A phenylalanine on one of the target's helices lies at the middle of this site, with a histidine one turn away and charged side chains around them. The target is a putative HNH endonuclease from Dolichocephalovirinae, possibly just one domain of it, and the binder is a helical minibinder of 69 residues.

Target sequence: MLRADPAEMRRHVFFRDQGVCAMCKKRWLYLDDAWQADHIEPLFLAFGDLAYWEPENVQVLCTDPCHKQKSADDMRKYGFVLKLTREQKKPQERRRLAERLG

Starting binder: MSRAEEIRRRFFEVLDEIEEGRIDDPRLWELADEFFAAVMAVPPGDPDFTDESYELGERYMRLKRERNQ

The predicted pose of the binder on its target:
């Protein structure tokens, strides 16, 4: 399995998406503009699943307002996952909680 | 010559034609769009995604943005 480093992933996704923000779509970003290579499904949901690191889970978002809004939306929808206890992080319980978020 | 190398070579040729042309030719742009999609379908980190792939991407985006101005 070939895996790009973060800088290589960032550059590739930028060209793949032609410098267009996935949320507002109205911006012609340049590579040195303020934008984020955002994980569509946030990495804290990965639970060891390497698919979360693939380029299909990465999108271009302008830093403000789109990435800020997406980050807030992620925390609202999935933030409870970050507060799970040691018992709730056991493999079966993590799977049940992940299915609920599905 | 590999398939990926052939795609890159042809993409350079299409972009050369676009850059040297006096008139916006929609057939050349249709080809450029197809070659761009093929190049970017190669995942990052794959040996078939090379420095030439980045060069083509940068050139394609520059020309496309100039076209839309």

Every structure and binding outcome here is a prediction, with no affinity measurement behind it. Each mutant is built on the best design so far and compared with it.

The first mutant has leucine in place of Pro44, glutamate in place of Tyr54 and tyrosine in place of Met61. The loop proline rests against target Ala4, Met9, His12 and Pro55. On the binder's third helix, Tyr54 hydrogen-bonds to the backbone of target Glu8 and lies along Arg11 and Phe15, while Met61 meets target Phe14, Phe15 and Gln18. Predicted binding is far down, and the starting design stays. No reliable docking emerges. Glutamate may be repelled by target Glu8, and either larger side chain could crowd the interface.

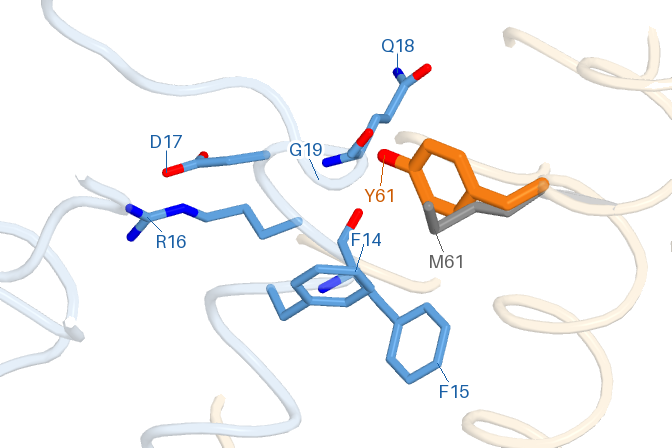
Tyrosine in place of Met61, laid onto the earlier pose near target Phe14, Phe15 and Gln18, with the old side chain gray, the new one orange and target residues blue. These views use one predicted model apiece and draw its polar contacts as dashes; the text counts only contacts that most of the models share.

Next come methionine in place of Phe49, a loop residue against target His12, and arginine in place of Glu66, which has no steady target contact. This form is predicted to grip more tightly, and both substitutions carry forward. Met49 keeps the histidine contact, and Arg66 stays clear of the target. The backbone of binder Met40 gains a hydrogen bond to target His12, and Pro44 and Tyr54 make new contacts with target Glu8. Flexible methionine may let the loop settle closer.

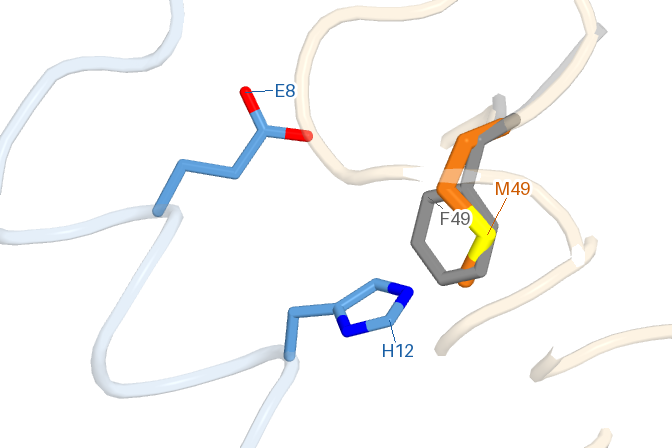
Methionine in place of Phe49, with target Glu8 and His12.

Mutant 3 puts methionine in place of Phe36, which touches target Gln18 from the second helix, and arginine in place of Pro43, which only grazes target His12. The pair is predicted to benefit binding and is kept. Met36 turns to target Phe15, while Arg43 lies against target Pro55 and forms a salt bridge with Glu56. Pairing with this acidic loop is a plausible gain, though Met36 and new third-helix contacts with target Gln18 and Trp28 may contribute.

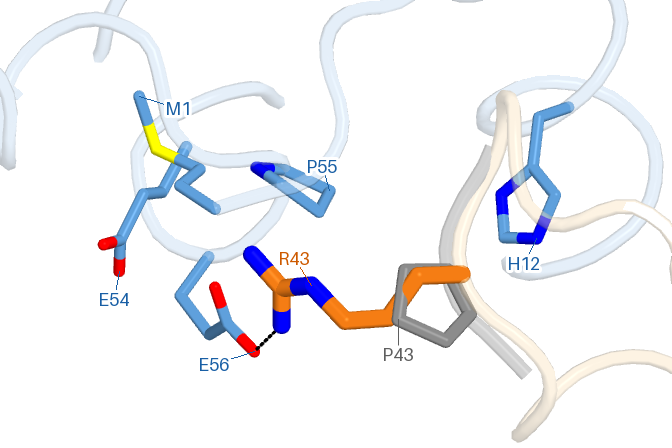
Arginine in place of Pro43, with target His12, Glu54, Pro55 and Glu56.

Mutant 4 has phenylalanine in place of Tyr54 and leucine in place of Arg65. The tyrosine hydrogen-bonds to target Glu8 and covers Arg11, His12 and Phe15; the arginine lies on target Trp28 and Tyr30 and bonds to the Leu29 backbone. Computed binding falls steeply, and neither is kept. The binder's placement becomes uncertain, perhaps because neither replacement can make its predecessor's hydrogen bond.

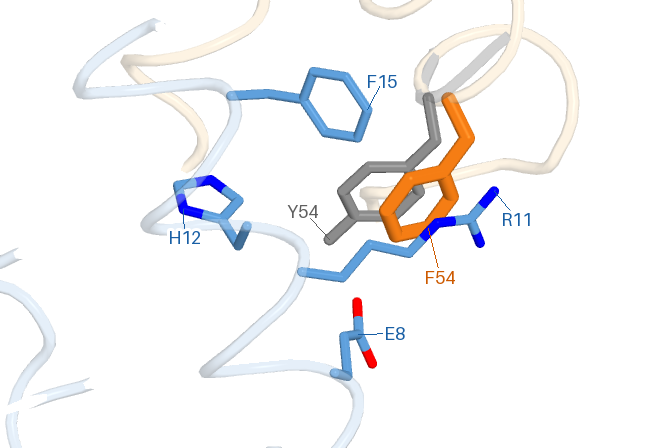
Phenylalanine in place of Tyr54, laid onto the earlier pose beside target Glu8, Arg11, His12 and Phe15.

The next mutant carries lysine in place of Asp51 and glutamine in place of Asn68, third-helix residues that brush target Arg11 and Trp28 respectively. It is predicted to grip about as tightly, so the best design so far stands. Gln68 reaches target Trp28 and hydrogen-bonds to it, while Lys51 finds no steady partner. These peripheral changes may matter little, or may cancel.

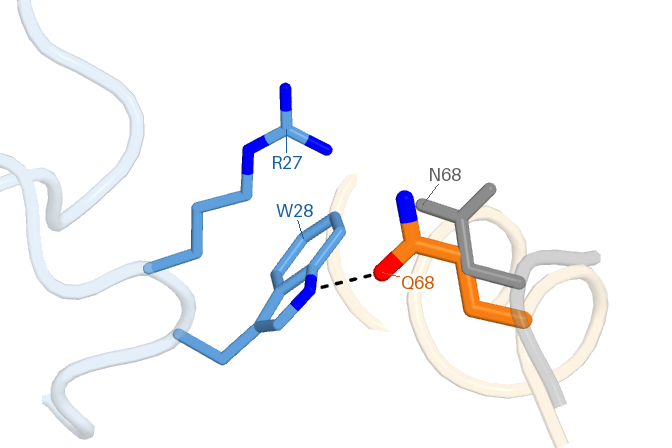
Glutamine in place of Asn68, with target Arg27 and Trp28.

Mutant 6 places glutamine in place of Met40, whose side chain lies over target Phe15 and Arg16, and methionine in place of Pro47, a loop residue without steady target contact. The substitutions are predicted to be strongly detrimental and are dropped. No dependable complex is modelled. Polar glutamine probably covers the phenyl ring poorly, and losing the proline could also loosen the binder's loop.

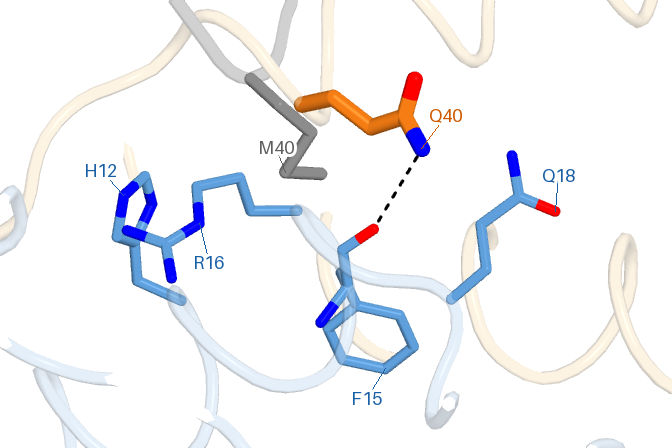
Glutamine in place of Met40, with target His12, Phe15, Arg16 and Gln18.

Mutant 7 has histidine in place of Arg43, the partner of target Pro55 and Glu56, and arginine in place of Pro44, which nestles among target Ala4, Glu8, Met9, His12 and Pro55. Modelled binding is sharply down, and both are discarded. The binder has no well-defined position. Histidine is short and mostly neutral, a poor substitute in a salt bridge, while arginine likely overfills the small, largely nonpolar hollow.

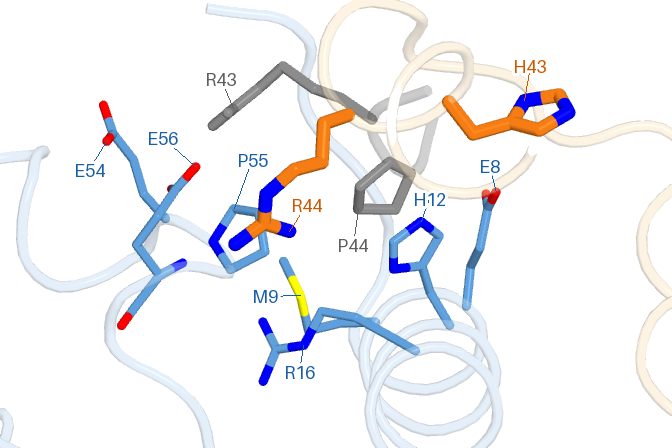
Histidine in place of Arg43 and arginine in place of Pro44, laid onto the earlier pose near target Met9, His12, Pro55 and Glu56.

Then come valine in place of Pro44, arginine in place of Lys64 and histidine in place of Arg65. The proline occupies that same hollow, Lys64 bonds to target Gln18 and touches Trp28, and Arg65 spans target Trp28 to Tyr30. This form is expected to hold the target more tightly and becomes the best design so far. Compact Val44 keeps the proline's contacts, and His65 rests on target Leu29. However, Arg64 approaches the like charge of target Arg27, and backbone hydrogen bonds from binder Met40 and Gly45 disappear. The contacts do not explain the gain.

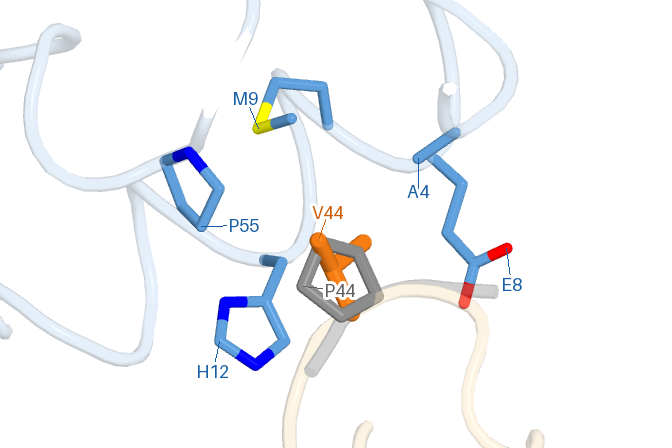
Valine in place of Pro44, with target Ala4, Glu8, Met9, His12 and Pro55.

Mutant 9 uses alanine in place of Val44 in the hollow, histidine in place of Tyr54 beside target Glu8 and Phe15, and leucine in place of His65 against target Leu29. The set is predicted to harm binding greatly and is rejected. Docking is unresolved. Alanine may underfill the hollow, and histidine may fall short of the glutamate that tyrosine reaches.

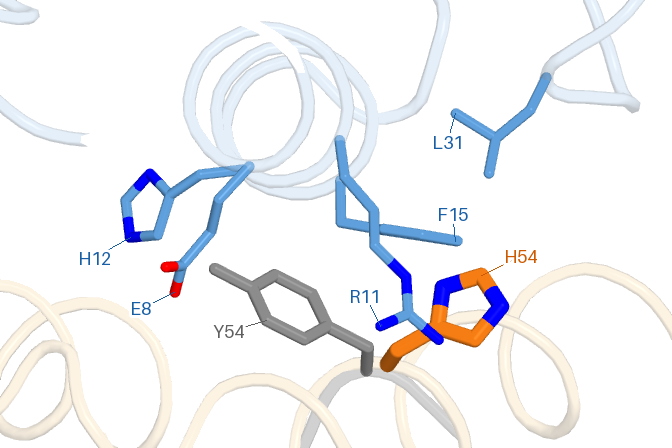
Histidine in place of Tyr54, laid onto the earlier pose near target Glu8, Arg11, His12 and Phe15.

Mutant 10 combines leucine in place of Arg43, arginine in place of Glu58 and methionine in place of Arg62. By now Arg43 forms salt bridges with target Glu54 and Glu56; Glu58 lies against target Phe15, and Arg62 skims target Leu29. Predicted binding drops far below the best design so far, which stays. No trustworthy arrangement is found. Leucine cannot pair with the acidic loop, and Arg58 may be repelled by target Arg11, which the glutamate paired with in the starting design.

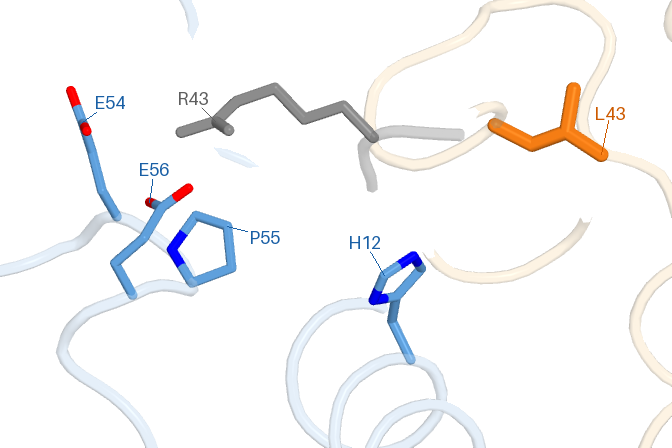
Leucine in place of Arg43, laid onto the earlier pose near target Glu54, Pro55 and Glu56.

Mutant 11 again has leucine in place of Arg43 at the acidic loop, now with lysine in place of Tyr54 along the target helix. It is predicted to grip far less tightly and is set aside. The binder again lacks a settled position. Lysine could in principle pair with target Glu8, but it offers no ring and brings positive charge near target Arg11, probably compounding the lost salt bridges.

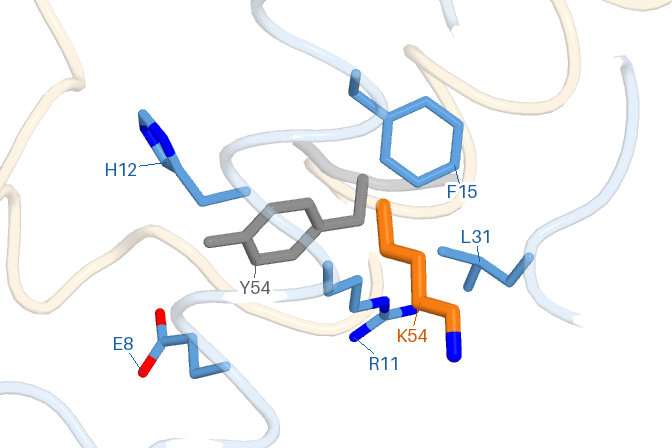
Lysine in place of Tyr54, laid onto the earlier pose near target Glu8, Arg11, His12 and Phe15.

Mutant 12 pairs phenylalanine in place of Tyr54, the hydrogen-bond partner of target Glu8, with serine in place of Arg62, at the fringe near target Leu29. The pair is predicted to be very detrimental and is not kept. Phe54 still covers target Arg11, His12 and Phe15 but loses Glu8, and Ser62 has no steady contact. Binder Val42 and Met49 let go of target His12, although the Gly45 backbone bonds to target Glu8. Since Arg62 made so little contact, the missing tyrosine hydroxyl is the likelier cause.

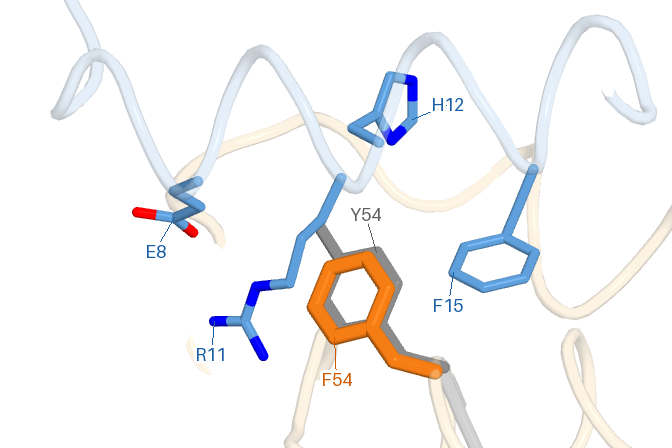
Phenylalanine in place of Tyr54, with target Glu8, Arg11, His12 and Phe15.

Next are glycine in place of Asp24, a loop residue with no steady target contact, and alanine in place of Gly57, which just reaches target Phe15 from the third helix. Computed binding is up, and both carry forward. The new methyl group sits against target Phe15, binder Arg62 now meets target Tyr30, and Gly24 stays away from the interface. Alanine plausibly fills a small gap and steadies the helix, though its effect is not separated from the glycine's.

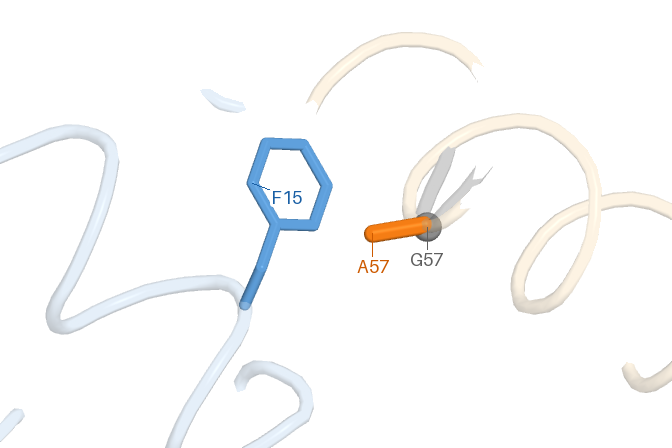
Alanine in place of Gly57, with target Phe15.

Mutant 14 has alanine in place of Tyr54 and tyrosine in place of Glu58, both of which border target Phe15, with Tyr54 also bonded to target Glu8. This form is expected to grip much less tightly and is dropped. The model cannot place it with confidence. A ring one turn along the helix seems unable to make up for the surface and hydrogen bond removed at position 54.

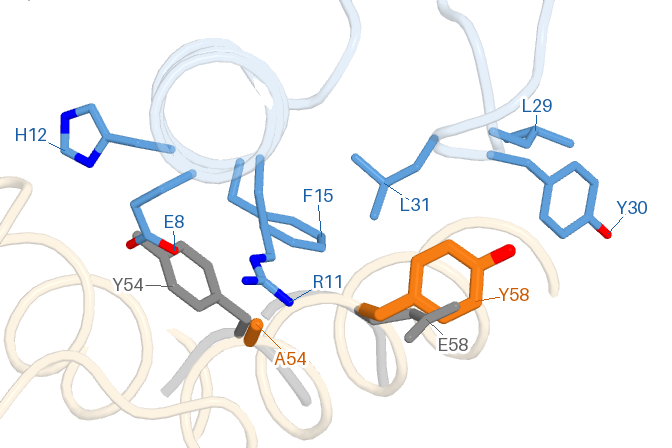
Alanine in place of Tyr54 and tyrosine in place of Glu58, with target Glu8, Arg11, Phe15 and Leu29.

Mutant 15 brings arginine in place of Tyr54, which spans target Glu8 to Phe15, and serine in place of Met61, which meets target Phe14, Phe15 and Gln18. These are predicted to impair binding severely, and neither is kept. No convincing complex results. Serine likely leaves the target's phenylalanines uncovered, while arginine puts a like charge beside target Arg11.

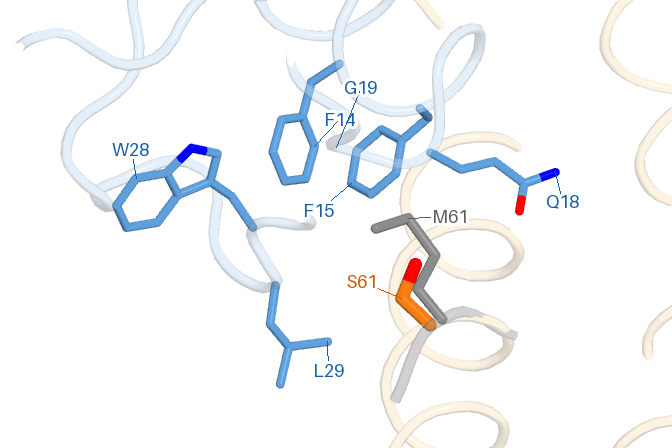
Serine in place of Met61, laid onto the earlier pose near target Phe14, Phe15 and Gln18.

Mutant 16 has histidine in place of Met49, glutamate in place of Asp51 and phenylalanine in place of Tyr60. Met49 touches target His12, Asp51 now forms a salt bridge with target Arg11, and Tyr60 grazes target Gln18. Modelled binding is far down, so the best design so far remains. Glu51 and Phe60 preserve their predecessors' contacts, and His49 hydrogen-bonds to target His12. Yet binder Val42 loses its backbone bond to that histidine, Arg43 leaves target Pro55, and Val44 leaves target Met9. The new bond may come at the cost of the loop's fit.

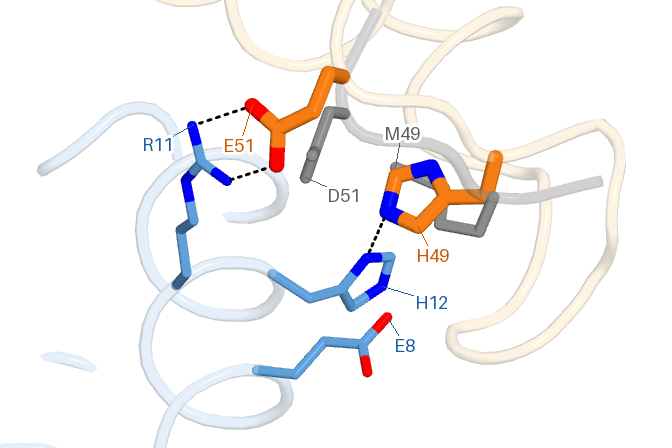
Histidine in place of Met49 and glutamate in place of Asp51, with target Glu8, Arg11 and His12.

Mutant 17 carries phenylalanine in place of Tyr54, at target Glu8 and Phe15, and aspartate in place of Tyr60, at the edge of target Gln18. It is predicted to grip far less tightly and is discarded. Its docking is indeterminate. The hydroxyl at position 54 is again missing, and aspartate may also weaken the binder's helix.

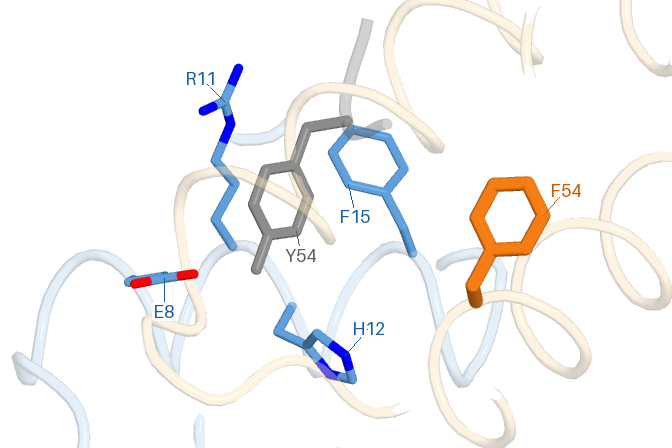
Phenylalanine in place of Tyr54, laid onto the earlier pose near target Glu8, Arg11, His12 and Phe15.

The best design overall is mutant 13, which also inherits the substitutions of mutants 2, 3 and 8. It has a confidently modelled interface and is predicted to bind far better than the starting design.

Final binder: MSRAEEIRRRFFEVLDEIEEGRIGDPRLWELADEFMAAVMAVRVGDPDMTDESYELAERYMRLRHRRNQ

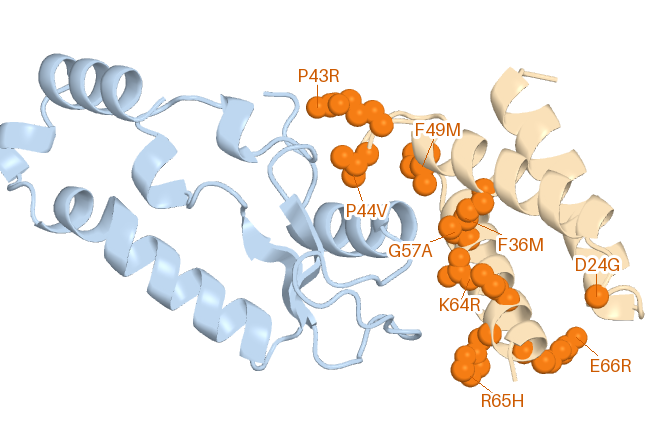
The final complex, with the target pale blue, the binder pale orange and side chains that differ from the start as orange spheres.

For this target, the predictions favor nonpolar cover around its Phe15, supplied by binder Met36, Met40, Ala57 and Met61. They favor tyrosine at position 54, with its ring along the target helix and its hydroxyl at target Glu8; every mutant replacing it fares far worse, though each carries other substitutions too. In the binder's loop, they favor arginine at 43 for target Glu54 and Glu56, compact valine or proline at 44, and methionine at 49, with the Val42 backbone bonded to target His12. Asp51 complements target Arg11, while positions 64 and 65 tolerate some change.

The predictions argue against polar replacements for Met40 or Met61, long or very small side chains at 44, loss of the positive charge at 43, and positive charge at 54 or 58. Since substitutions always come in groups, these preferences are inferences. An added hydrogen bond alone does not signal better predicted binding, especially if it disturbs the fit around target His12.